User: The target is an NADH:ubiquinone oxidoreductase 30kDa subunit domain-containing protein from the TACK group. Its site mixes greasy side chains with charged and polar ones, so a binder has to cover the former without stranding the latter away from water.

Target sequence: MSELDEISKILEGIPHEVKKARERRIFVQVPSDKLWEAVRRLRDNVEAQHVVTITGIDTGENIELLYHLWSPKVKSLITVRTTVPRDSPSIRSIVDLIPGATLYEREVHDMLGVNFINHPNLARLLLPEDWPENLHPLRKDVKLEELRKLIFGR

Starting minibinder sequence: MTELERKVEEFVKTLRENGIEVTYAVVVEHEGRKYIFAGVNGETWQFRAPMIDLVAETIIDMN

Structure prediction before any mutation:
Amino acid sequence: MSELDEISKILEGIPHEVKKARERRIFVQVPSDKLWEAVRRLRDNVEAQHVVTITGIDTGENIELLYHLWSPKVKSLITVRTTVPRDSPSIRSIVDLIPGATLYEREVHDMLGVNFINHPNLARLLLPEDWPENLHPLRKDVKLEELRKLIFGR
Amino acid sequence: MTELERKVEEFVKTLRENGIEVTYAVVVEHEGRKYIFAGVNGETWQFRAPMIDLVAETIIDMN
Repeated sequence: MSELDEISKILEGIPHEVKKARERRIFVQVPSDKLWEAVRRLRDNVEAQHVVTITGIDTGENIELLYHLWSPKVKSLITVRTTVPRDSPSIRSIVDLIPGATLYEREVHDMLGVNFINHPNLARLLLPEDWPENLHPLRKDVKLEELRKLIFGR
Repeated sequence: MTELERKVEEFVKTLRENGIEVTYAVVVEHEGRKYIFAGVNGETWQFRAPMIDLVAETIIDMN
């Protein structure tokens, strides 16, 4: 059974797509309301319990979240992709599954305004204390010049 | 030129060689950590600077 078939079987019952981009590089896409359960199953069944990082992308209509998980069992980086609406970005935190995700979720919250439900401490980690409350650096409506002035003062 | 500045230049060059539009890539330092903000194919990416090679590969693999 291929690693793609194994992963797809693990995710049975969750809407998903699985793609191997190249050796040791697997992408999994799931709906945001199934992300927590998908990560739980991957953690439990392929030892995907190391969060390398979490990447956030403002696509204009949505915010895409990329959870980069290392699986020693599959010997692959598994990137779990999911999408939340830009105007109400909310998703269940995975910190209760993988505590190492704590600071990465706080970074995404600070930069993109994503609400991580049940996160034990959502403090602004990366923004200056005088950062405008509704100005998130990674949102598409923030112009580069405005960002540079706020962060660098120039 | 710092090592990070060289890596950012390589990031932009590599993406453009793969046909990917990069409109900007800037380094932001905050509380002793460095981050990259990049405009890639009309979308805004933010990531920790040490992840720049992983993110470049991710962008290429997604396109």

How does this 63-residue design approach the problem?

Model: Its third strand runs along a target strand, with binder W45 lying against target T55, I57 and L66, and binder R48 pairing with target E107 on a helix. Its second helix covers target F27 and L77 and brings acidic side chains to target R22 and R25. All structures and binding changes here are computed predictions, not laboratory measurements.

User: Taking that as the parent sequence, what does M to E at position 62 do?

Model: It gives a predicted loss. M62, on the binder's second helix, rests against target F27. Glutamate keeps that contact and adds a salt bridge to target R81, but the ion pair apparently does not make up for replacing a nonpolar neighbour of the aromatic ring.

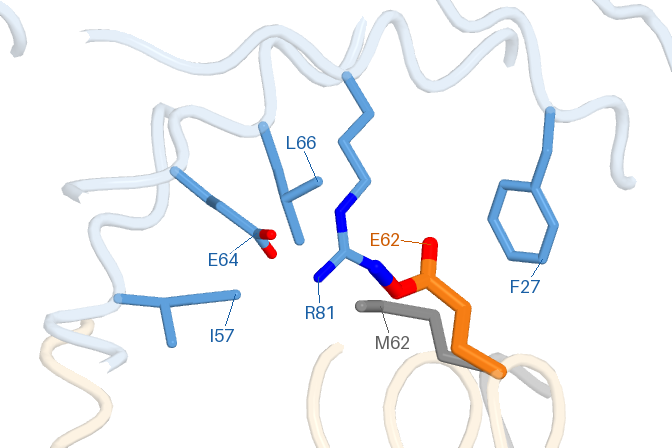
M to E at position 62, with the old side chain gray, the new one orange, and target F27, I57, E64, L66 and R81 blue. These views use one predicted model apiece and draw its polar contacts as dashes; the text goes by what most predictions agree on, which may be fewer bonds.

User: What about L to Q at position 54?

Model: This mutation is predicted to weaken binding greatly. L54, on the same helix, sits against target H68 and L77, while glutamine retains only L77. Its amide is probably costly to pull out of water when it finds no hydrogen-bond partner on the target.

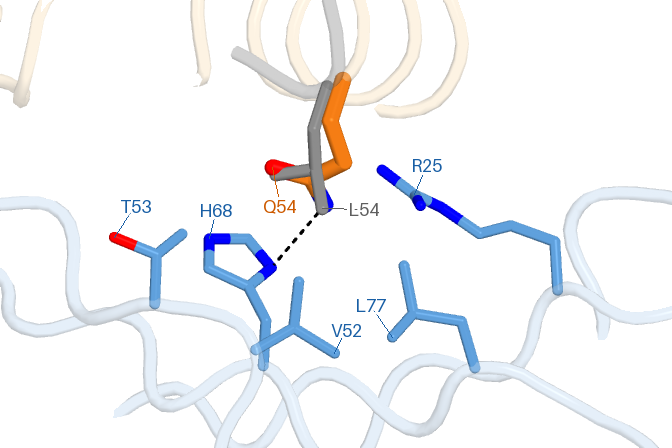
L to Q at position 54, near target V52, T53, H68 and L77.

User: And L to V at position 54?

Model: The variant shows a predicted loss. Valine only grazes target R25 and L77, and the binder shifts, gaining a salt bridge from its E57 to target R25 and a contact from its M62 to target R81. Valine is nonpolar but seems too short to fill leucine's place.

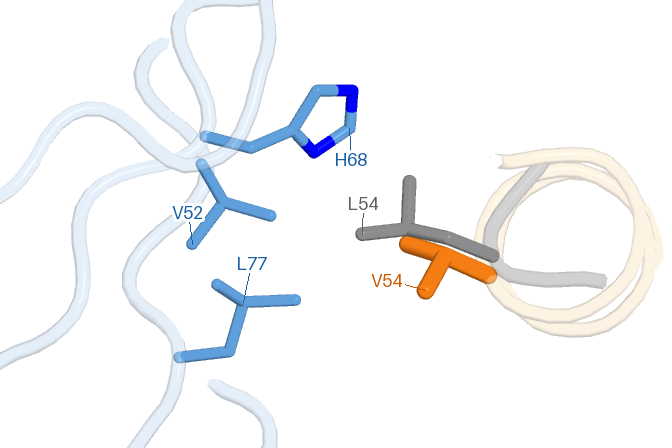
L to V at position 54, beside target V52, H68 and L77.

User: How does M to Q at position 62 fare?

Model: Binding is predicted to weaken. Glutamine gives up target F27 and hydrogen-bonds to target R81. Both polar replacements reach R81 and both fall behind methionine, which suggests that nonpolar packing matters more here.

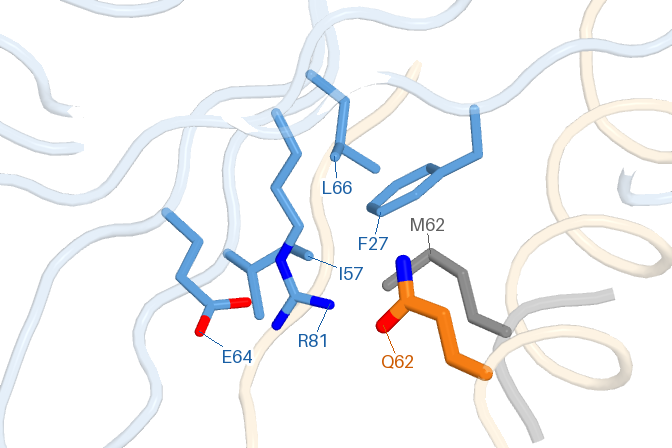
M to Q at position 62, with target F27, L66 and R81.

User: What happens with R to L at position 48?

Model: There is a large predicted loss. R48, on the binder's third strand, lies against target Y104 and E107 and forms a salt bridge with the latter. Leucine cannot supply that charge, a likely cause, though the variant's placement is too uncertain to describe its contacts.

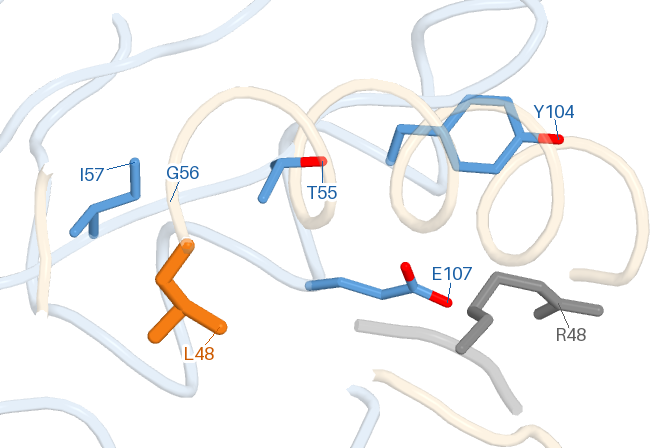
R to L at position 48, overlaid on the parent's pose near target Y104 and E107.

User: And V to K at position 55?

Model: It is predicted to weaken binding sharply. V55, on the binder's second helix, just brushes target T55. Lysine packs against that threonine and hydrogen-bonds to it, and binder E57 gains a salt bridge to target R25. These added contacts do not explain the loss.

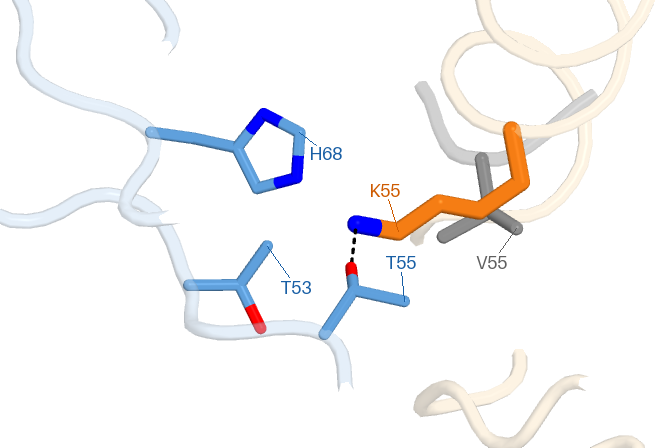
V to K at position 55, beside target T53, T55 and H68.

User: What does G to W at position 42 do?

Model: A large predicted loss follows. G42 sits in the binder loop before the third strand, where its backbone hydrogen-bonds to target K140. With tryptophan, no reliable bound arrangement emerges. The loop may need glycine's backbone freedom, or may lack room for the ring.

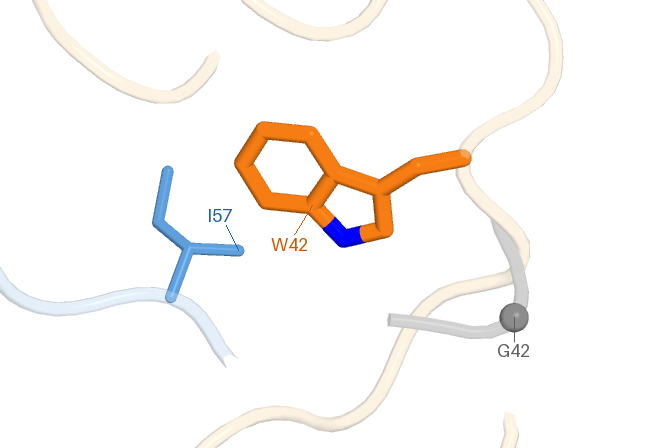
G to W at position 42, overlaid on the parent's pose near target I57.

User: What about P to E at position 50?

Model: This is a predicted gain, and the variant becomes the parent sequence. Neither residue keeps a steady contact with the target from this binder loop, so contacts do not account for it. Removing proline might let the loop settle differently.

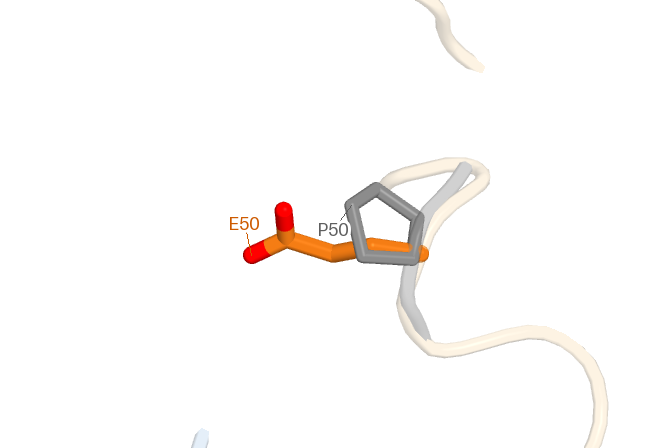
P to E at position 50, with no target residue close enough to draw.

User: On that parent, how does L to F at position 54 fare?

Model: It comes out as a predicted loss. In this parent, leucine touches only target L77. Phenylalanine also reaches target T53 and H68, but binder M51 loses its contact with target V52. With polar, smaller and larger replacements all behind, leucine seems to offer the best match of size and greasiness.

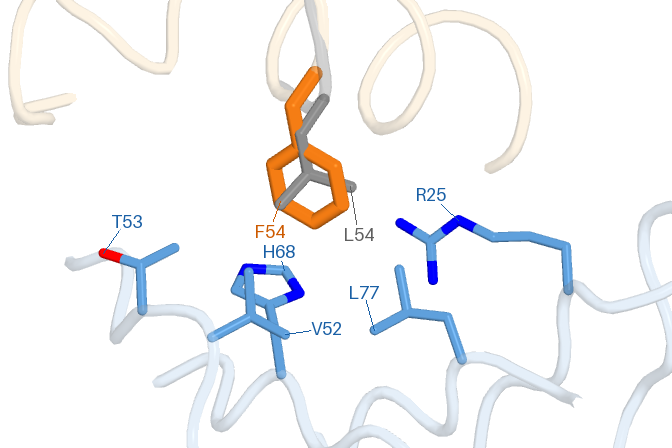
L to F at position 54, among target V52, T53, H68 and L77.

User: And W to M at position 45?

Model: Predicted binding falls steeply. From the binder's third strand, tryptophan spans target T55, I57 and L66, whereas the methionine variant cannot be placed with confidence. A thin, flexible chain probably cannot cover this sheet surface as a broad ring does.

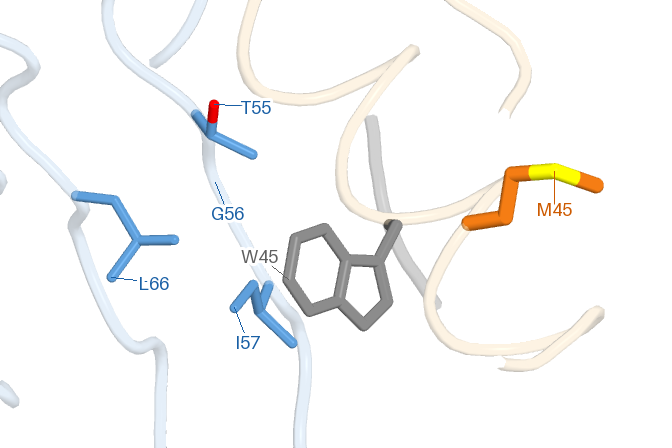
W to M at position 45, overlaid on the parent's pose with target T55, I57 and L66.

User: What comes of E to M at position 43?

Model: The predicted loss is large. E43, at the start of the binder's third strand, lies against target I57 and T59, and the variant has no dependable pose. Glutamate makes no salt bridge to the target, so its contacts leave the size of this effect unexplained.

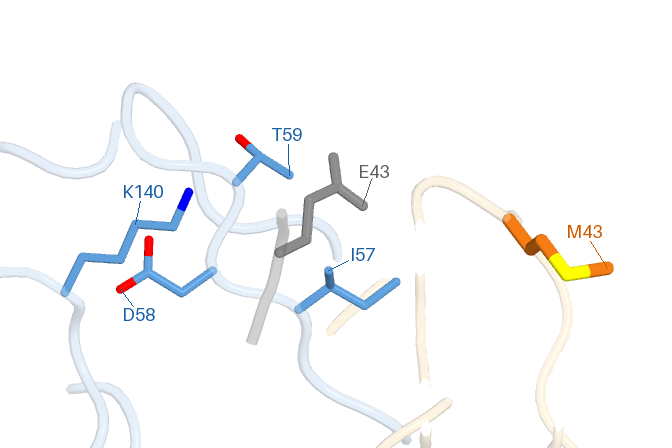
E to M at position 43, overlaid on the parent's pose near target I57, T59 and K140.

User: What about Q to G at position 46?

Model: The mutation is predicted to weaken binding. Glycine preserves this third-strand position's backbone hydrogen bond with target G56 but loses glutamine's contact with target M111. It probably leaves that surface uncovered, and may also loosen the strand.

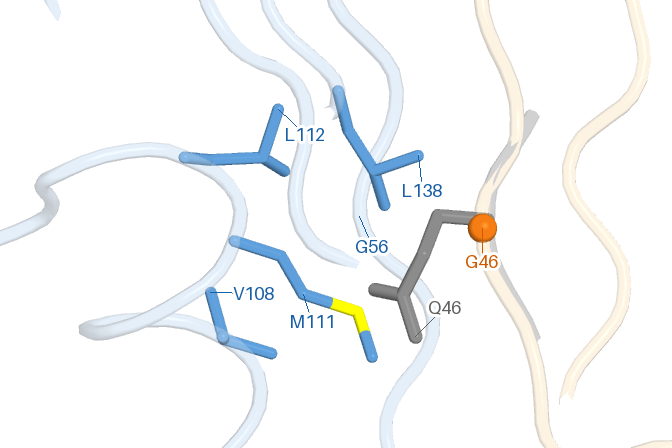
Q to G at position 46, with target G56, V108, M111 and L112.

User: And M to N at position 51?

Model: It is predicted to strengthen binding, and N51 joins E50 in the parent sequence. Methionine, in the loop before the binder's second helix, touches target V52 and T53. Asparagine lets go of V52 but stays against T53 and hydrogen-bonds to it. A short amide plausibly suits this polar neighbour.

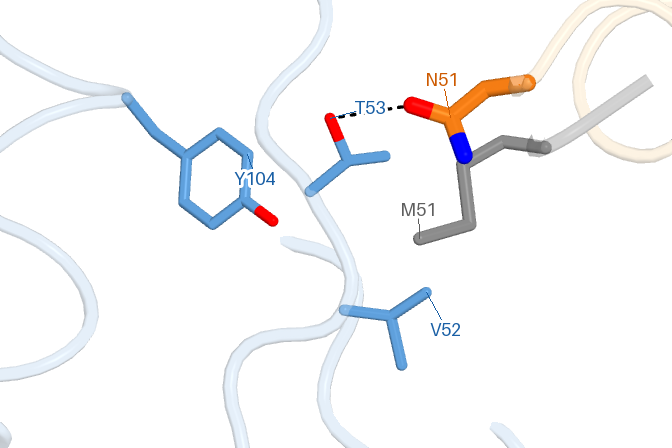
M to N at position 51, near target V52, T53 and Y104.

User: How does R to E at position 48 turn out?

Model: It brings a large predicted loss. The packing against target Y104 and the salt bridge to target E107 disappear, and a negative charge now sits close to E107. Binder V28 gains a contact with target I151, to no avail. Together with the leucine variant, this points to a need for positive charge here.

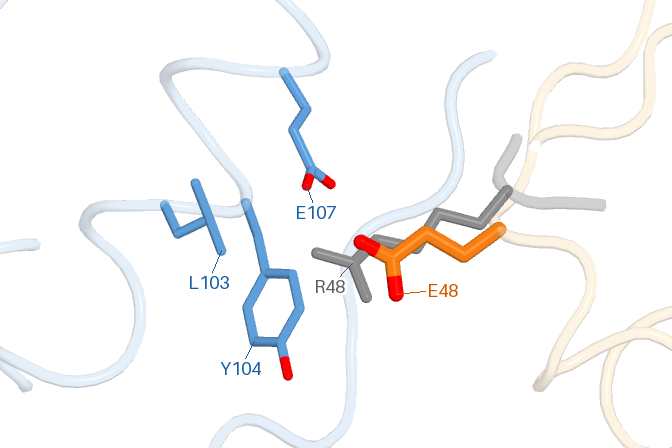
R to E at position 48, beside target L103, Y104 and E107.

User: What does Q to F at position 46 do?

Model: The result is a predicted gain, so F46 is carried into the parent sequence. The backbone bond to target G56 remains, and where glutamine's side chain meets only target M111, the ring also reaches E107, V108 and L112. The binder shifts, and its F37 picks up target I151. The order of glycine, glutamine and phenylalanine suggests that filling this largely nonpolar patch pays.

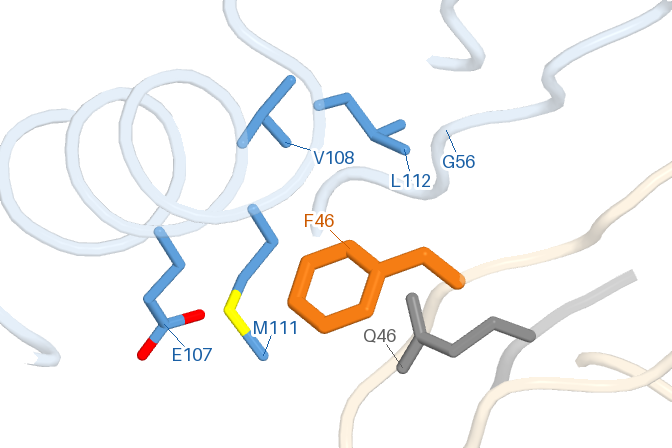
Q to F at position 46, with target G56, E107, V108, M111 and L112.

User: And A to V at position 56?

Model: Predicted binding is essentially unchanged, and the parent sequence keeps alanine. Neither side chain makes a lasting target contact from this spot on the binder's second helix, which fits the neutral outcome.

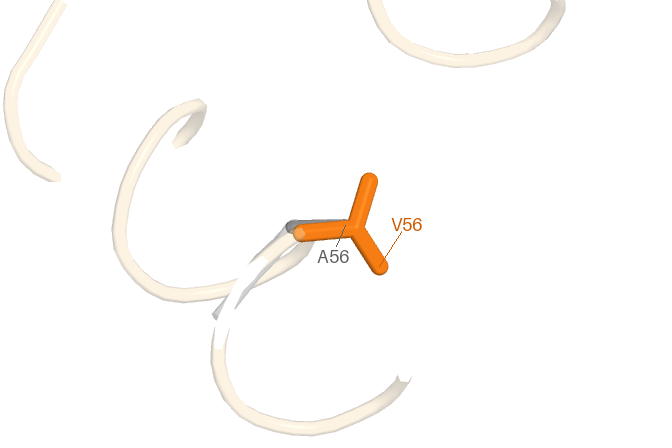
A to V at position 56, with no target residue near enough to show.

User: Which design is best overall, and what does this target want?

Model: The best combines P to E at position 50, M to N at position 51 and Q to F at position 46. It shows a large predicted gain over the start, with a confidently modelled interface.

Final sequence: MTELERKVEEFVKTLRENGIEVTYAVVVEHEGRKYIFAGVNGETWFFRAENIDLVAETIIDMN

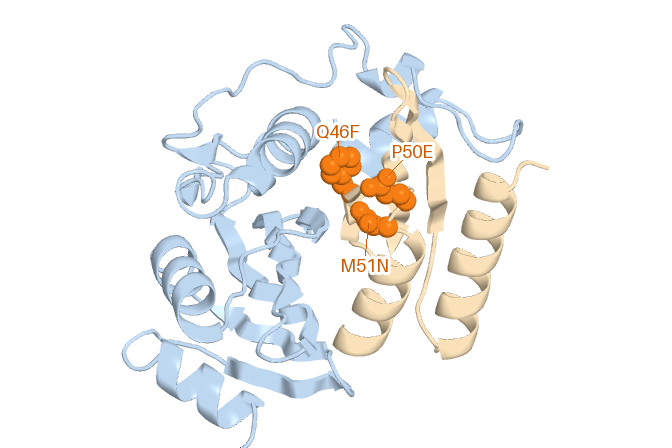
The whole final complex, with the target pale blue, the binder pale orange and the side chains that differ from the start as orange spheres.

The predictions favor a binder strand that pairs its backbone with target G56 and D58 and carries aromatic side chains: W45 over target T55, I57 and L66, and F46 against target V108, M111 and L112. Around these, they favor keeping binder G42 and E43, with a positive R48 facing target E107. In the following loop, they prefer glutamate to proline at position 50, and asparagine at position 51 to hydrogen-bond with target T53.

On the binder's second helix, they favor nonpolar L54 at target L77 and M62 at target F27. Binder E57 and D61 pair with target arginines, though no variant tests them. The changes to avoid are polar replacements at positions 54 and 62, a smaller or bulkier residue at 54, lysine at 55, tryptophan at 42, methionine at 43 or 45, glycine at 46, and removing or reversing the charge at 48.